The target is an anti-sigma factor antagonist from Tissierellia.

Target sequence: MFNIDFQENGELVVSLSGDLDINTVKQFQDEVLKNYSQVDKDFVFDLKDLDYIDSTGLGAIITVYKEVNDKGYKLRVINAKKNVRKLFFITELDSLFEIGE

Starting nanobody, numbered sequentially along the chain: QVQLVETGGGLVQPGGSLKLSCAASGSIFSSLVVGWYRQAPGKQRELVATMSPSGKIYSEDSVKGRFTISRDNAKNTVYLQMNSLKPEDTAVYYCNALSVSLGGPTYWGQGTQVTVSS

The predicted pose of the binder on its target:
């Protein structure tokens, strides 16, 4: 099960829930990039309810980062569960964008 | 484009050892985050071990101390040394690579079966 919720205020906040993996990554990428294509703001992934991610999911997050960065804005990740958060650091993605609490 | 080919799987008794190899094509191997995943029938594919380009290693707690990931950049090869194998280690093992520098493409091998059984 995978769900995406968008809330726009000072930033585009994208809340992910369920599993971001090889089976869900295409939906994720298409919806996120479509919703961001007309938005010139900073970007936040809220991962409070994300239970699982694999390397295809991490790759898709990097793709979103490149789009946000190419527009001159910043991307950050918040509320990742311990197992998901650890993968961001192990893959050294904290060198690209902020991994918050 | 990176292509990954796993070898080294097989049938082994509990307590035994196997070494998996993953040959990678392409000139960017040394810049890849590389890793091994496994998938038992009916279960989600799960991370086993991963290694960053700078050599930072992570292993799942259930395999820590028993499995060792390594890489040889000169041979474009990733290894997984599996010791003290248990029946619960039975799965298809997949080599994986992620290119942060190319904007997030990921690459998967076809997998190699590891069966730990009496």
């Amino acid at each position: 099960m995978f769900n995406i919720d968008f809330q726009e205020n000072g930033e585009l906040v994208v809340s992910l829930s369920g599993d971001l993996d090889i089976n869900t990554v295409k939906q994720f990428q298409d919806e996120v990039l479509k919703n961001y294509s007309q938005v010139d703001k900073d970007f936040v992934f809220d991962l409070k309810d994300l239970d699982y991610i694999d390397s295809t999911g991490l790759g898709a997050i990097i793709t979103v980062y490149k789009e946000v960065n190419d527009k001159g804005y910043k991307l950050r990740v918040i509320n990742a569960k311990k197992n998901v958060r650890k993968l961001f650091f192990i893959t050294e993605l904290d060198s690209l964008f902020e991994i918050g609490e | 484009q990176v292509q990954l080919v796993e070898t080294g799987g097989g049938l082994v008794q509990p307590g035994g050892s196997l070494k998996l190899s993953c040959a990678a094509s392409g000139s960017i191997f040394s810049s890849l985050v590389v890793g091994w995943y496994r998938q038992a029938p009916g279960k989600q594919r799960e991370l086993v071990a991963t290694m960053s380009p700078s050599g930072k290693i992570y292993s799942e707690d259930s395999v820590k101390g028993r499995f060792t990931i390594s890489r040889d950049n000169a041979k474009n090869t990733v290894y997984l040394q599996m010791n003290s194998l248990k029946p619960e280690d039975t799965a298809v093992y997949y080599c994986n690579a992620l290119s942060v520098s190319l904007g997030g493409p990921t690459y998967w091998g076809q997998g190699t079966q590891v069966t730990v059984s009496s």

All structures and binding outcomes here are model predictions, and experiments might show something different.

## Valine at 103

What does Gly103→Val do in the binder's CDR3 loop? The mutant is predicted to bind worse than the parent sequence, meaning the best design so far, and is dropped. The glycine backbone hydrogen-bonds to target Thr63, whereas valine makes no lasting contact. Nearby, binder Val100 leaves target Leu93 and bonds through its backbone to target Lys66, suggesting that the added side chain shifts the loop.

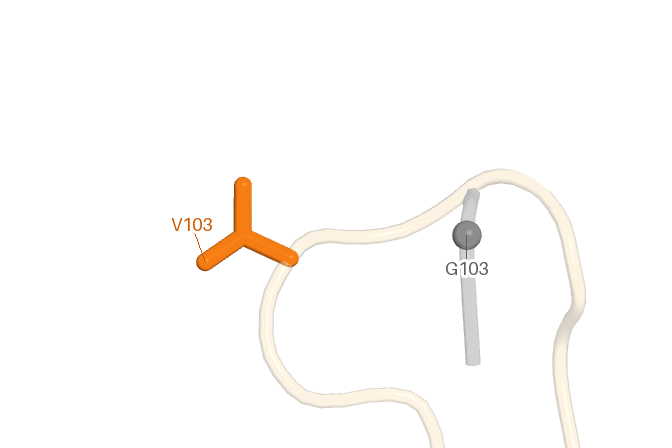
Gly103→Val, with the old binder overlaid on the new pose, old residue gray and new orange; target residues, blue in other close-ups, are too distant to appear. The close-ups each come from a single predicted structure, whose polar contacts are dashed; the text counts only contacts that most of the models share.

## Isoleucine at 98

Can an isomer stand in, as in the CDR3 edit Leu98→Ile? This mutant comes out behind in the prediction. Leucine rests against Ile62 on a target helix, while isoleucine touches target Ser55 and Leu58 instead. Both are hydrophobic, so the difference probably lies in where the side chain branches.

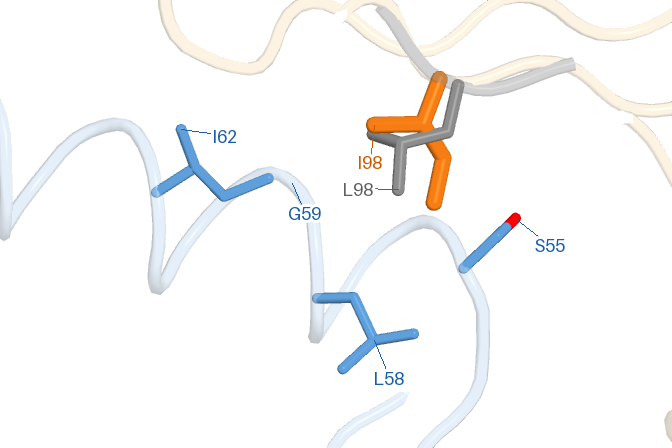
Leu98→Ile beside target Ser55, Leu58, Gly59 and Ile62.

## Arginine at 98

How does the longer, positively charged side chain of Leu98→Arg fare? It is computed to be strongly unfavorable. No reliable pose emerges, but burying a charge where leucine met target Ile62 would likely be costly.

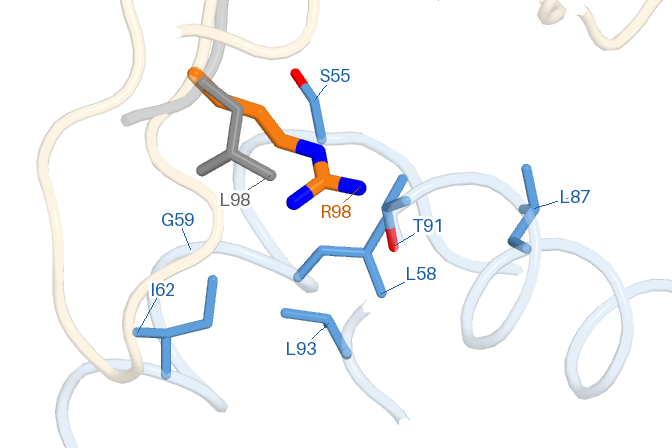
Leu98→Arg overlaid on the parent's pose, near target Ile62, Leu87 and Leu93.

## Edits at 54, 58, 98 and 103

What happens when Ser54→Asp and Tyr58→Arg in CDR2 join Leu98→Gln and Gly103→Ala in CDR3? The mutant is expected to be a much weaker binder, and its placement is uncertain. In the parent sequence, these positions contact target Glu92, Ile90, Ile62 and Thr63, respectively. Aspartate might repel the glutamate, and arginine and glutamine seem poor partners for the isoleucines, but the blame cannot be divided.

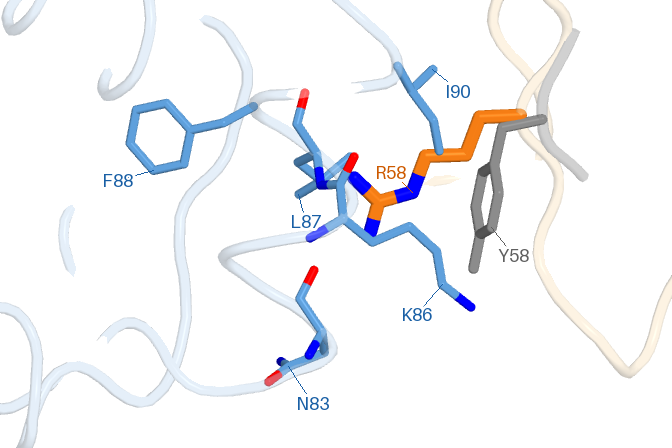
Tyr58→Arg overlaid on the parent's pose, near target Lys86, Leu87 and Ile90.

## Phenylalanine at 58

Does removing a hydroxyl with Tyr58→Phe matter? Predicted binding is essentially unchanged, and the parent sequence keeps tyrosine. Phenylalanine still lies against target Ile90 and also touches target Lys86, so the ring appears to do the work in this background.

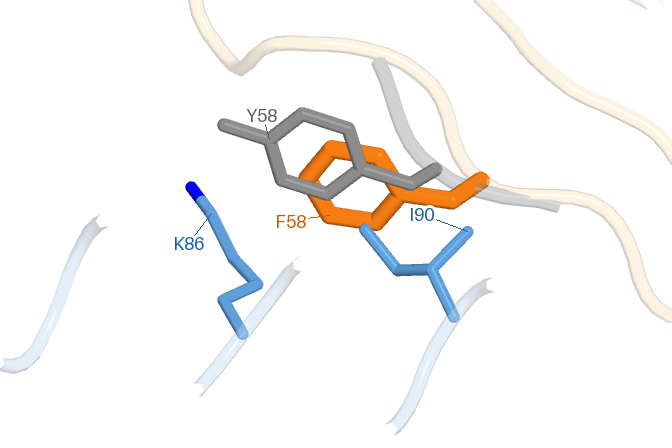
Tyr58→Phe with target Lys86 and Ile90.

## Edits at 96, 98, 104 and 106

How does CDR3 respond to Asn96→Phe, Leu98→Glu, Gly104→Asp and Thr106→Ser together? The mutant falls far behind in the prediction, with no dependable pose. The original residues line the target's helix from Ser55 to Thr63, with binder Asn96 hydrogen-bonding to target Ser55. Phenylalanine cannot make that bond, and acidic groups near target Ile62 may add to the cost.

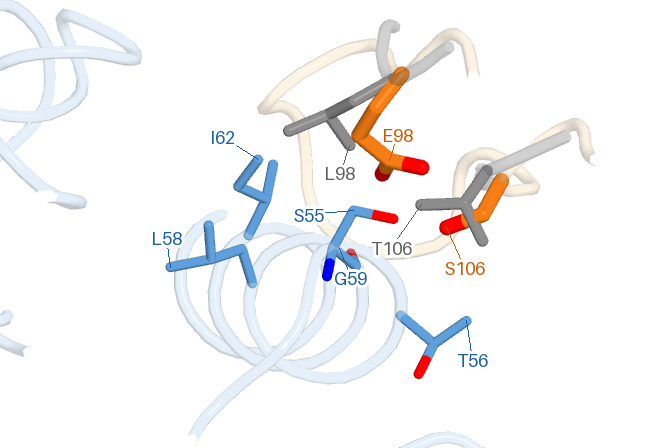
Leu98→Glu and Thr106→Ser overlaid on the parent's pose, beside target Ser55, Thr56 and Ile62.

## Valine at 98

What about a smaller hydrophobic residue, through Leu98→Val? This mutant is predicted to bind far worse. Valine touches target Ser55 but loses leucine's contact with target Ile62, probably because it is too short. An added hydrogen bond from binder Tyr37 to target Ser55 does not appear to compensate.

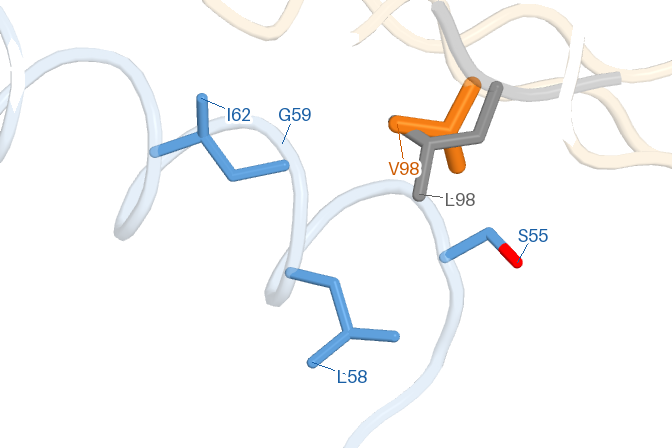
Leu98→Val facing target Ser55, Leu58, Gly59 and Ile62.

## Leucine at 104

What comes of adding a side chain in CDR3 with Gly104→Leu? The edit is computed to be unfavorable. Glycine only grazes target Gly59, Ile62 and Thr63, and leucine finds no steady partner. Binder Gly103 also loses its bond to target Thr63, and binder Val100 leaves target Leu93. A residue with little contact of its own may still set its neighbors' positions.

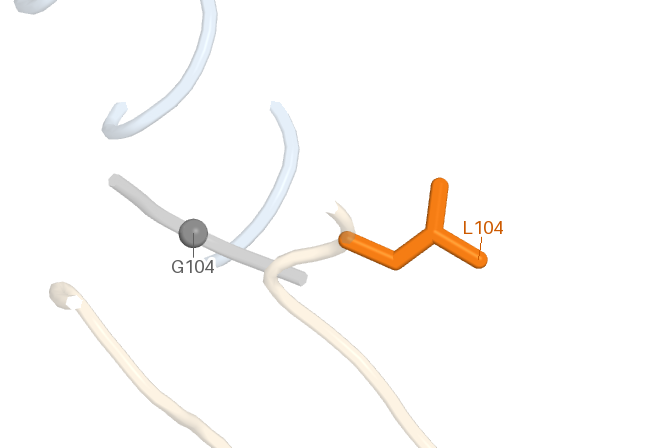
Gly104→Leu, with the old binder overlaid on the new pose and no target residue near enough to draw.

## Histidine at 106

How does Thr106→His, near the end of CDR3, affect binding? A much weaker binder is expected. Threonine sits against target Ser55 and Thr56, while the mutant cannot be placed with confidence. The histidine ring may be too bulky for this close approach to the helix.

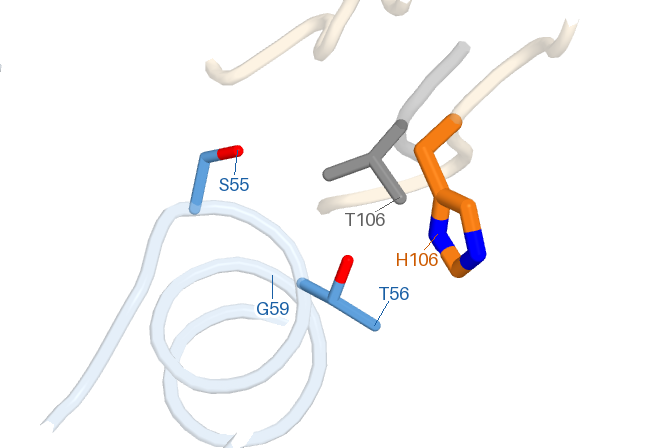
Thr106→His with target Ser55, Thr56 and Gly59.

## Proline at 98

Does the rigidity of Leu98→Pro suit this site? The mutant comes out far behind in the prediction and has no trustworthy pose. Proline lacks leucine's reach toward target Ile62, and having no backbone NH, it could also distort the base of CDR3.

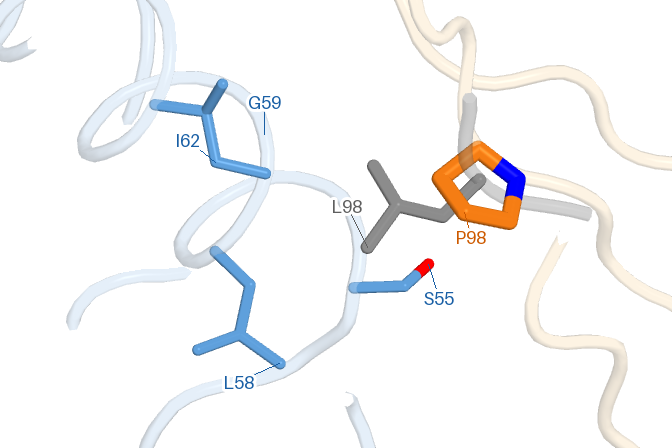
Leu98→Pro overlaid on the parent's pose, near target Leu58, Gly59 and Ile62.

## Leucine at 103

What is the effect of Gly103→Leu? The mutant is predicted to bind worse. As with valine here, the backbone bond to target Thr63 disappears and the new side chain finds no stable contact. Binder Leu98 picks up target Thr91 and binder Pro105 meets target Gly59, but the loop shape that glycine allows seems to be worth more.

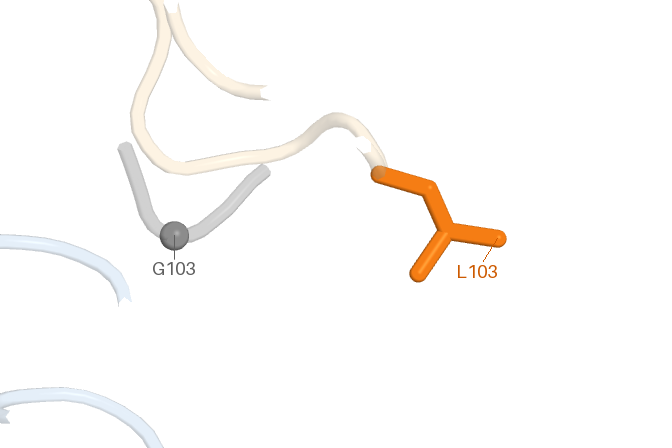
Gly103→Leu, with the old binder overlaid on the new pose and no target residue within drawing range.

## Glutamine at 98

How does Leu98→Gln behave on its own? It is computed to be highly unfavorable, and no clear pose is found. Glutamine is roughly leucine's size but ends in a polar amide, which suggests that the surface around target Ile62 needs a nonpolar partner as well as sufficient length.

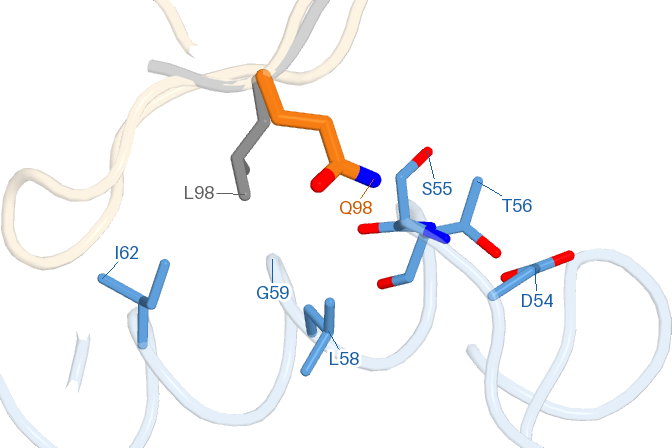
Leu98→Gln overlaid on the parent's pose, near target Ser55, Leu58 and Ile62.

## Edits at 54, 98, 103 and 106

What do Ser54→Leu, Leu98→Ile, Gly103→Ser and Thr106→Ile do in combination? The mutant is expected to be a far weaker binder, so the starting design remains the parent sequence. The replaced residues contacted target Glu92, Ile62, Thr63, Ser55 and Thr56, and there is no reliable pose to show what survives. Leu98→Ile is unfavorable alone in the prediction, but the other edits' shares are unknown.

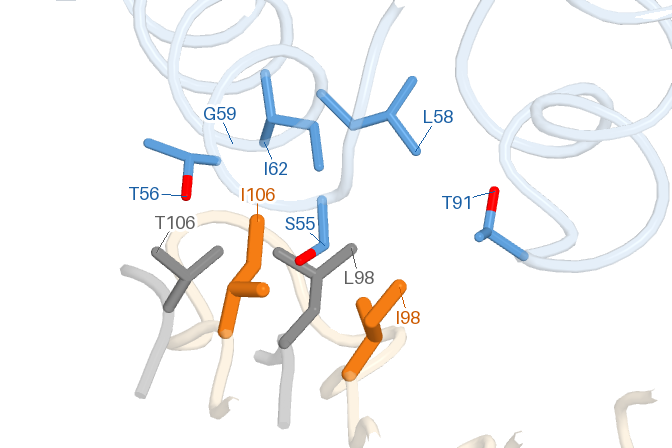
Thr106→Ile and Leu98→Ile among target Ser55, Thr56, Ile62 and Thr91.

## Valine at 52

What follows from the CDR2 edit Ser52→Val? The mutant comes out ahead in the prediction and becomes the parent sequence. Serine hydrogen-bonded to target Glu92; valine gives up that bond but nestles against both Thr91 and Glu92 of the target.

The neighbors adjust too. Binder Ser54 loses its bond to target Glu92, and binder Val33 leaves target Thr91. In exchange, binder Thr50 meets target Ile90, while target Lys86 gains a hydrogen bond from binder Tyr58 and a salt bridge with binder Glu60. Hydrogen bonds to a loop glutamate must compete with water, so trading them for packing and a charge pair may explain the gain.

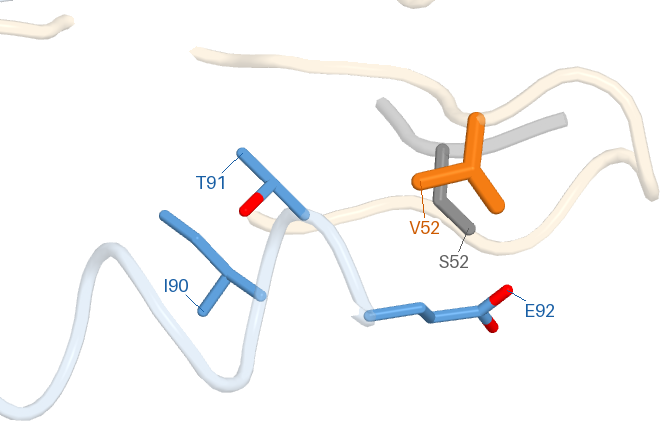
Ser52→Val beside target Ile90, Thr91 and Glu92.

## Edits at 31, 52, 99 and 106

How do Ser31→Thr in CDR1, the reversal Val52→Ser, Ser99→Ala and Thr106→Val compare with the new parent sequence? Together they are computed to be unfavorable, and none is kept. Binder positions 31 and 99 have no steady contact before or after, and 106 touches target Thr56 either way. Binder Ser52 and Ser54 regain their bonds to target Glu92, while binder Tyr58 loses its bond to target Lys86. The reversal is a plausible cause, though the other edits may contribute.

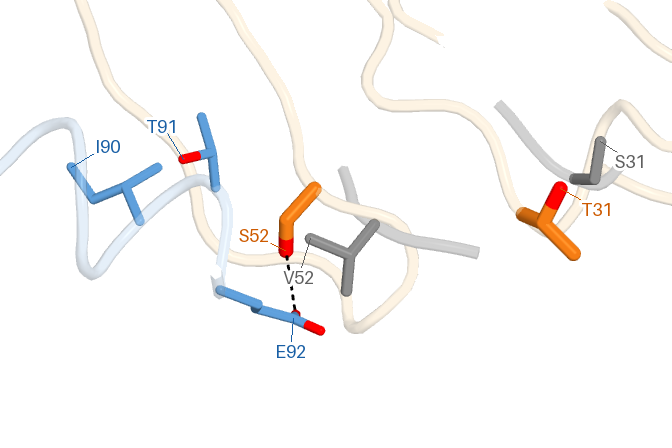
Val52→Ser and Ser31→Thr, with target Ile90, Thr91 and Glu92.

## Glutamine at 58

Can a flexible amide replace the ring, as in Tyr58→Gln? This mutant is predicted to bind much worse. Glutamine still touches target Lys86 and Ile90, but the hydrogen bond to that lysine is gone, as is binder Trp108's contact with target Asp54. Since phenylalanine was tolerated in the earlier background, losing the broad aromatic surface may matter more than losing the hydroxyl.

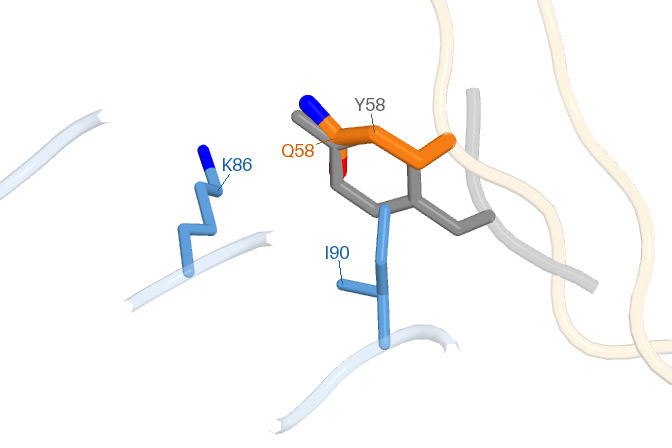
Tyr58→Gln next to target Lys86 and Ile90.

## Edits at 56, 58, 98 and 104

Where do Lys56→Gln, Tyr58→Gln, Leu98→Thr and Gly104→Asn leave the design? It lands far behind in the prediction, without a credible pose. Binder Lys56 in CDR2 only brushed target Glu92, but the other edits remove the ring on target Ile90, the leucine on target Ile62 and a loop glycine. Tyr58→Gln alone already carries a large predicted cost, so this says little about its companions.

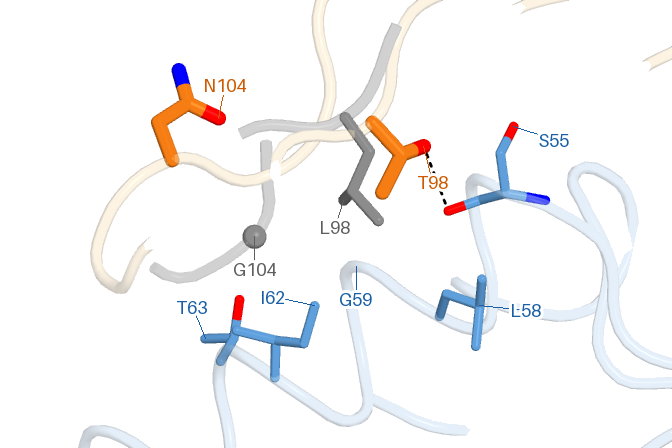
Leu98→Thr and Gly104→Asn near target Gly59, Ile62 and Thr63.

## Edits at 31, 57, 58 and 99

What results from combining Ser31→Thr, Ile57→Thr, Tyr58→Trp and Ser99→Ala? The mutant is expected to be a stronger binder, and all four edits are kept. Of the new residues, only tryptophan steadily touches the target, lying against Lys86 and Ile90 without tyrosine's hydrogen bond. Binder Glu60 loses its salt bridge to target Lys86, while binder Val100 gains contact with target Ile62. The larger ring may cover the isoleucine and the lysine's carbon chain more fully, but no mutant tests it alone.

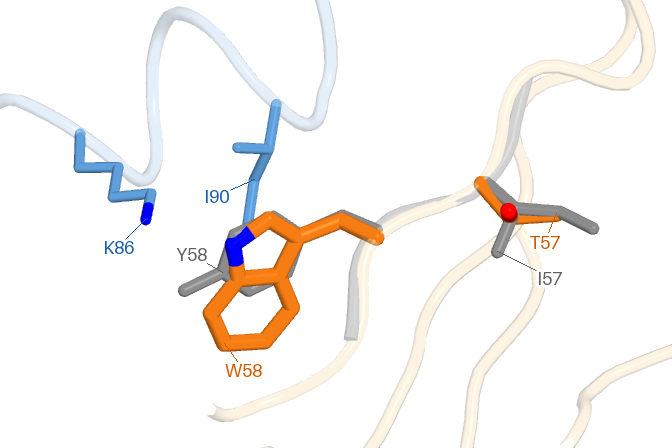
Tyr58→Trp and Ile57→Thr, with target Lys86 and Ile90.

## What the target wants

The best design overall carries Ser31→Thr, Ser52→Val, Ile57→Thr, Tyr58→Trp and Ser99→Ala. It is predicted to bind far better than the starting nanobody, and its interface is modelled with confidence.

Final sequence: QVQLVETGGGLVQPGGSLKLSCAASGSIFSTLVVGWYRQAPGKQRELVATMVPSGKTWSEDSVKGRFTISRDNAKNTVYLQMNSLKPEDTAVYYCNALAVSLGGPTYWGQGTQVTVSS

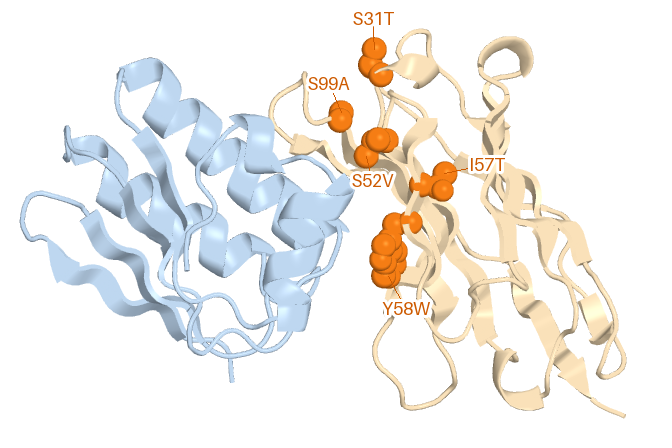
The final complex, with the target pale blue, the binder pale orange and side chains that differ from the start as orange spheres.

Along the target helix bearing Ser55, Ile62 and Thr63, the predictions favor keeping CDR3's contact residues. Binder Leu98 and Val100 cover target Ile62, and no tested replacement matches that leucine. Glycines at binder positions 103 and 104 appear to let the backbone bond to target Thr63. At the start of the helix, binder Asn96 bonds to target Ser55, and the compact binder Thr106 fits against target Ser55 and Thr56.

The framework contributes too, though no edit tests it. Binder Tyr37 and Trp108 meet the target stretch from Asp54 to Thr56, binder Gln44 bonds to target Asp19, and the backbone of binder Arg45 bonds to target Tyr52.

In CDR2, the predictions favor nonpolar packing: valine at 52 against target Thr91 and Glu92, and an aromatic ring at 58 against target Lys86 and Ile90. They argue against glutamine at 58, histidine at 106, bulky side chains at 103 or 104, and charged, polar, beta-branched or proline residues at 98.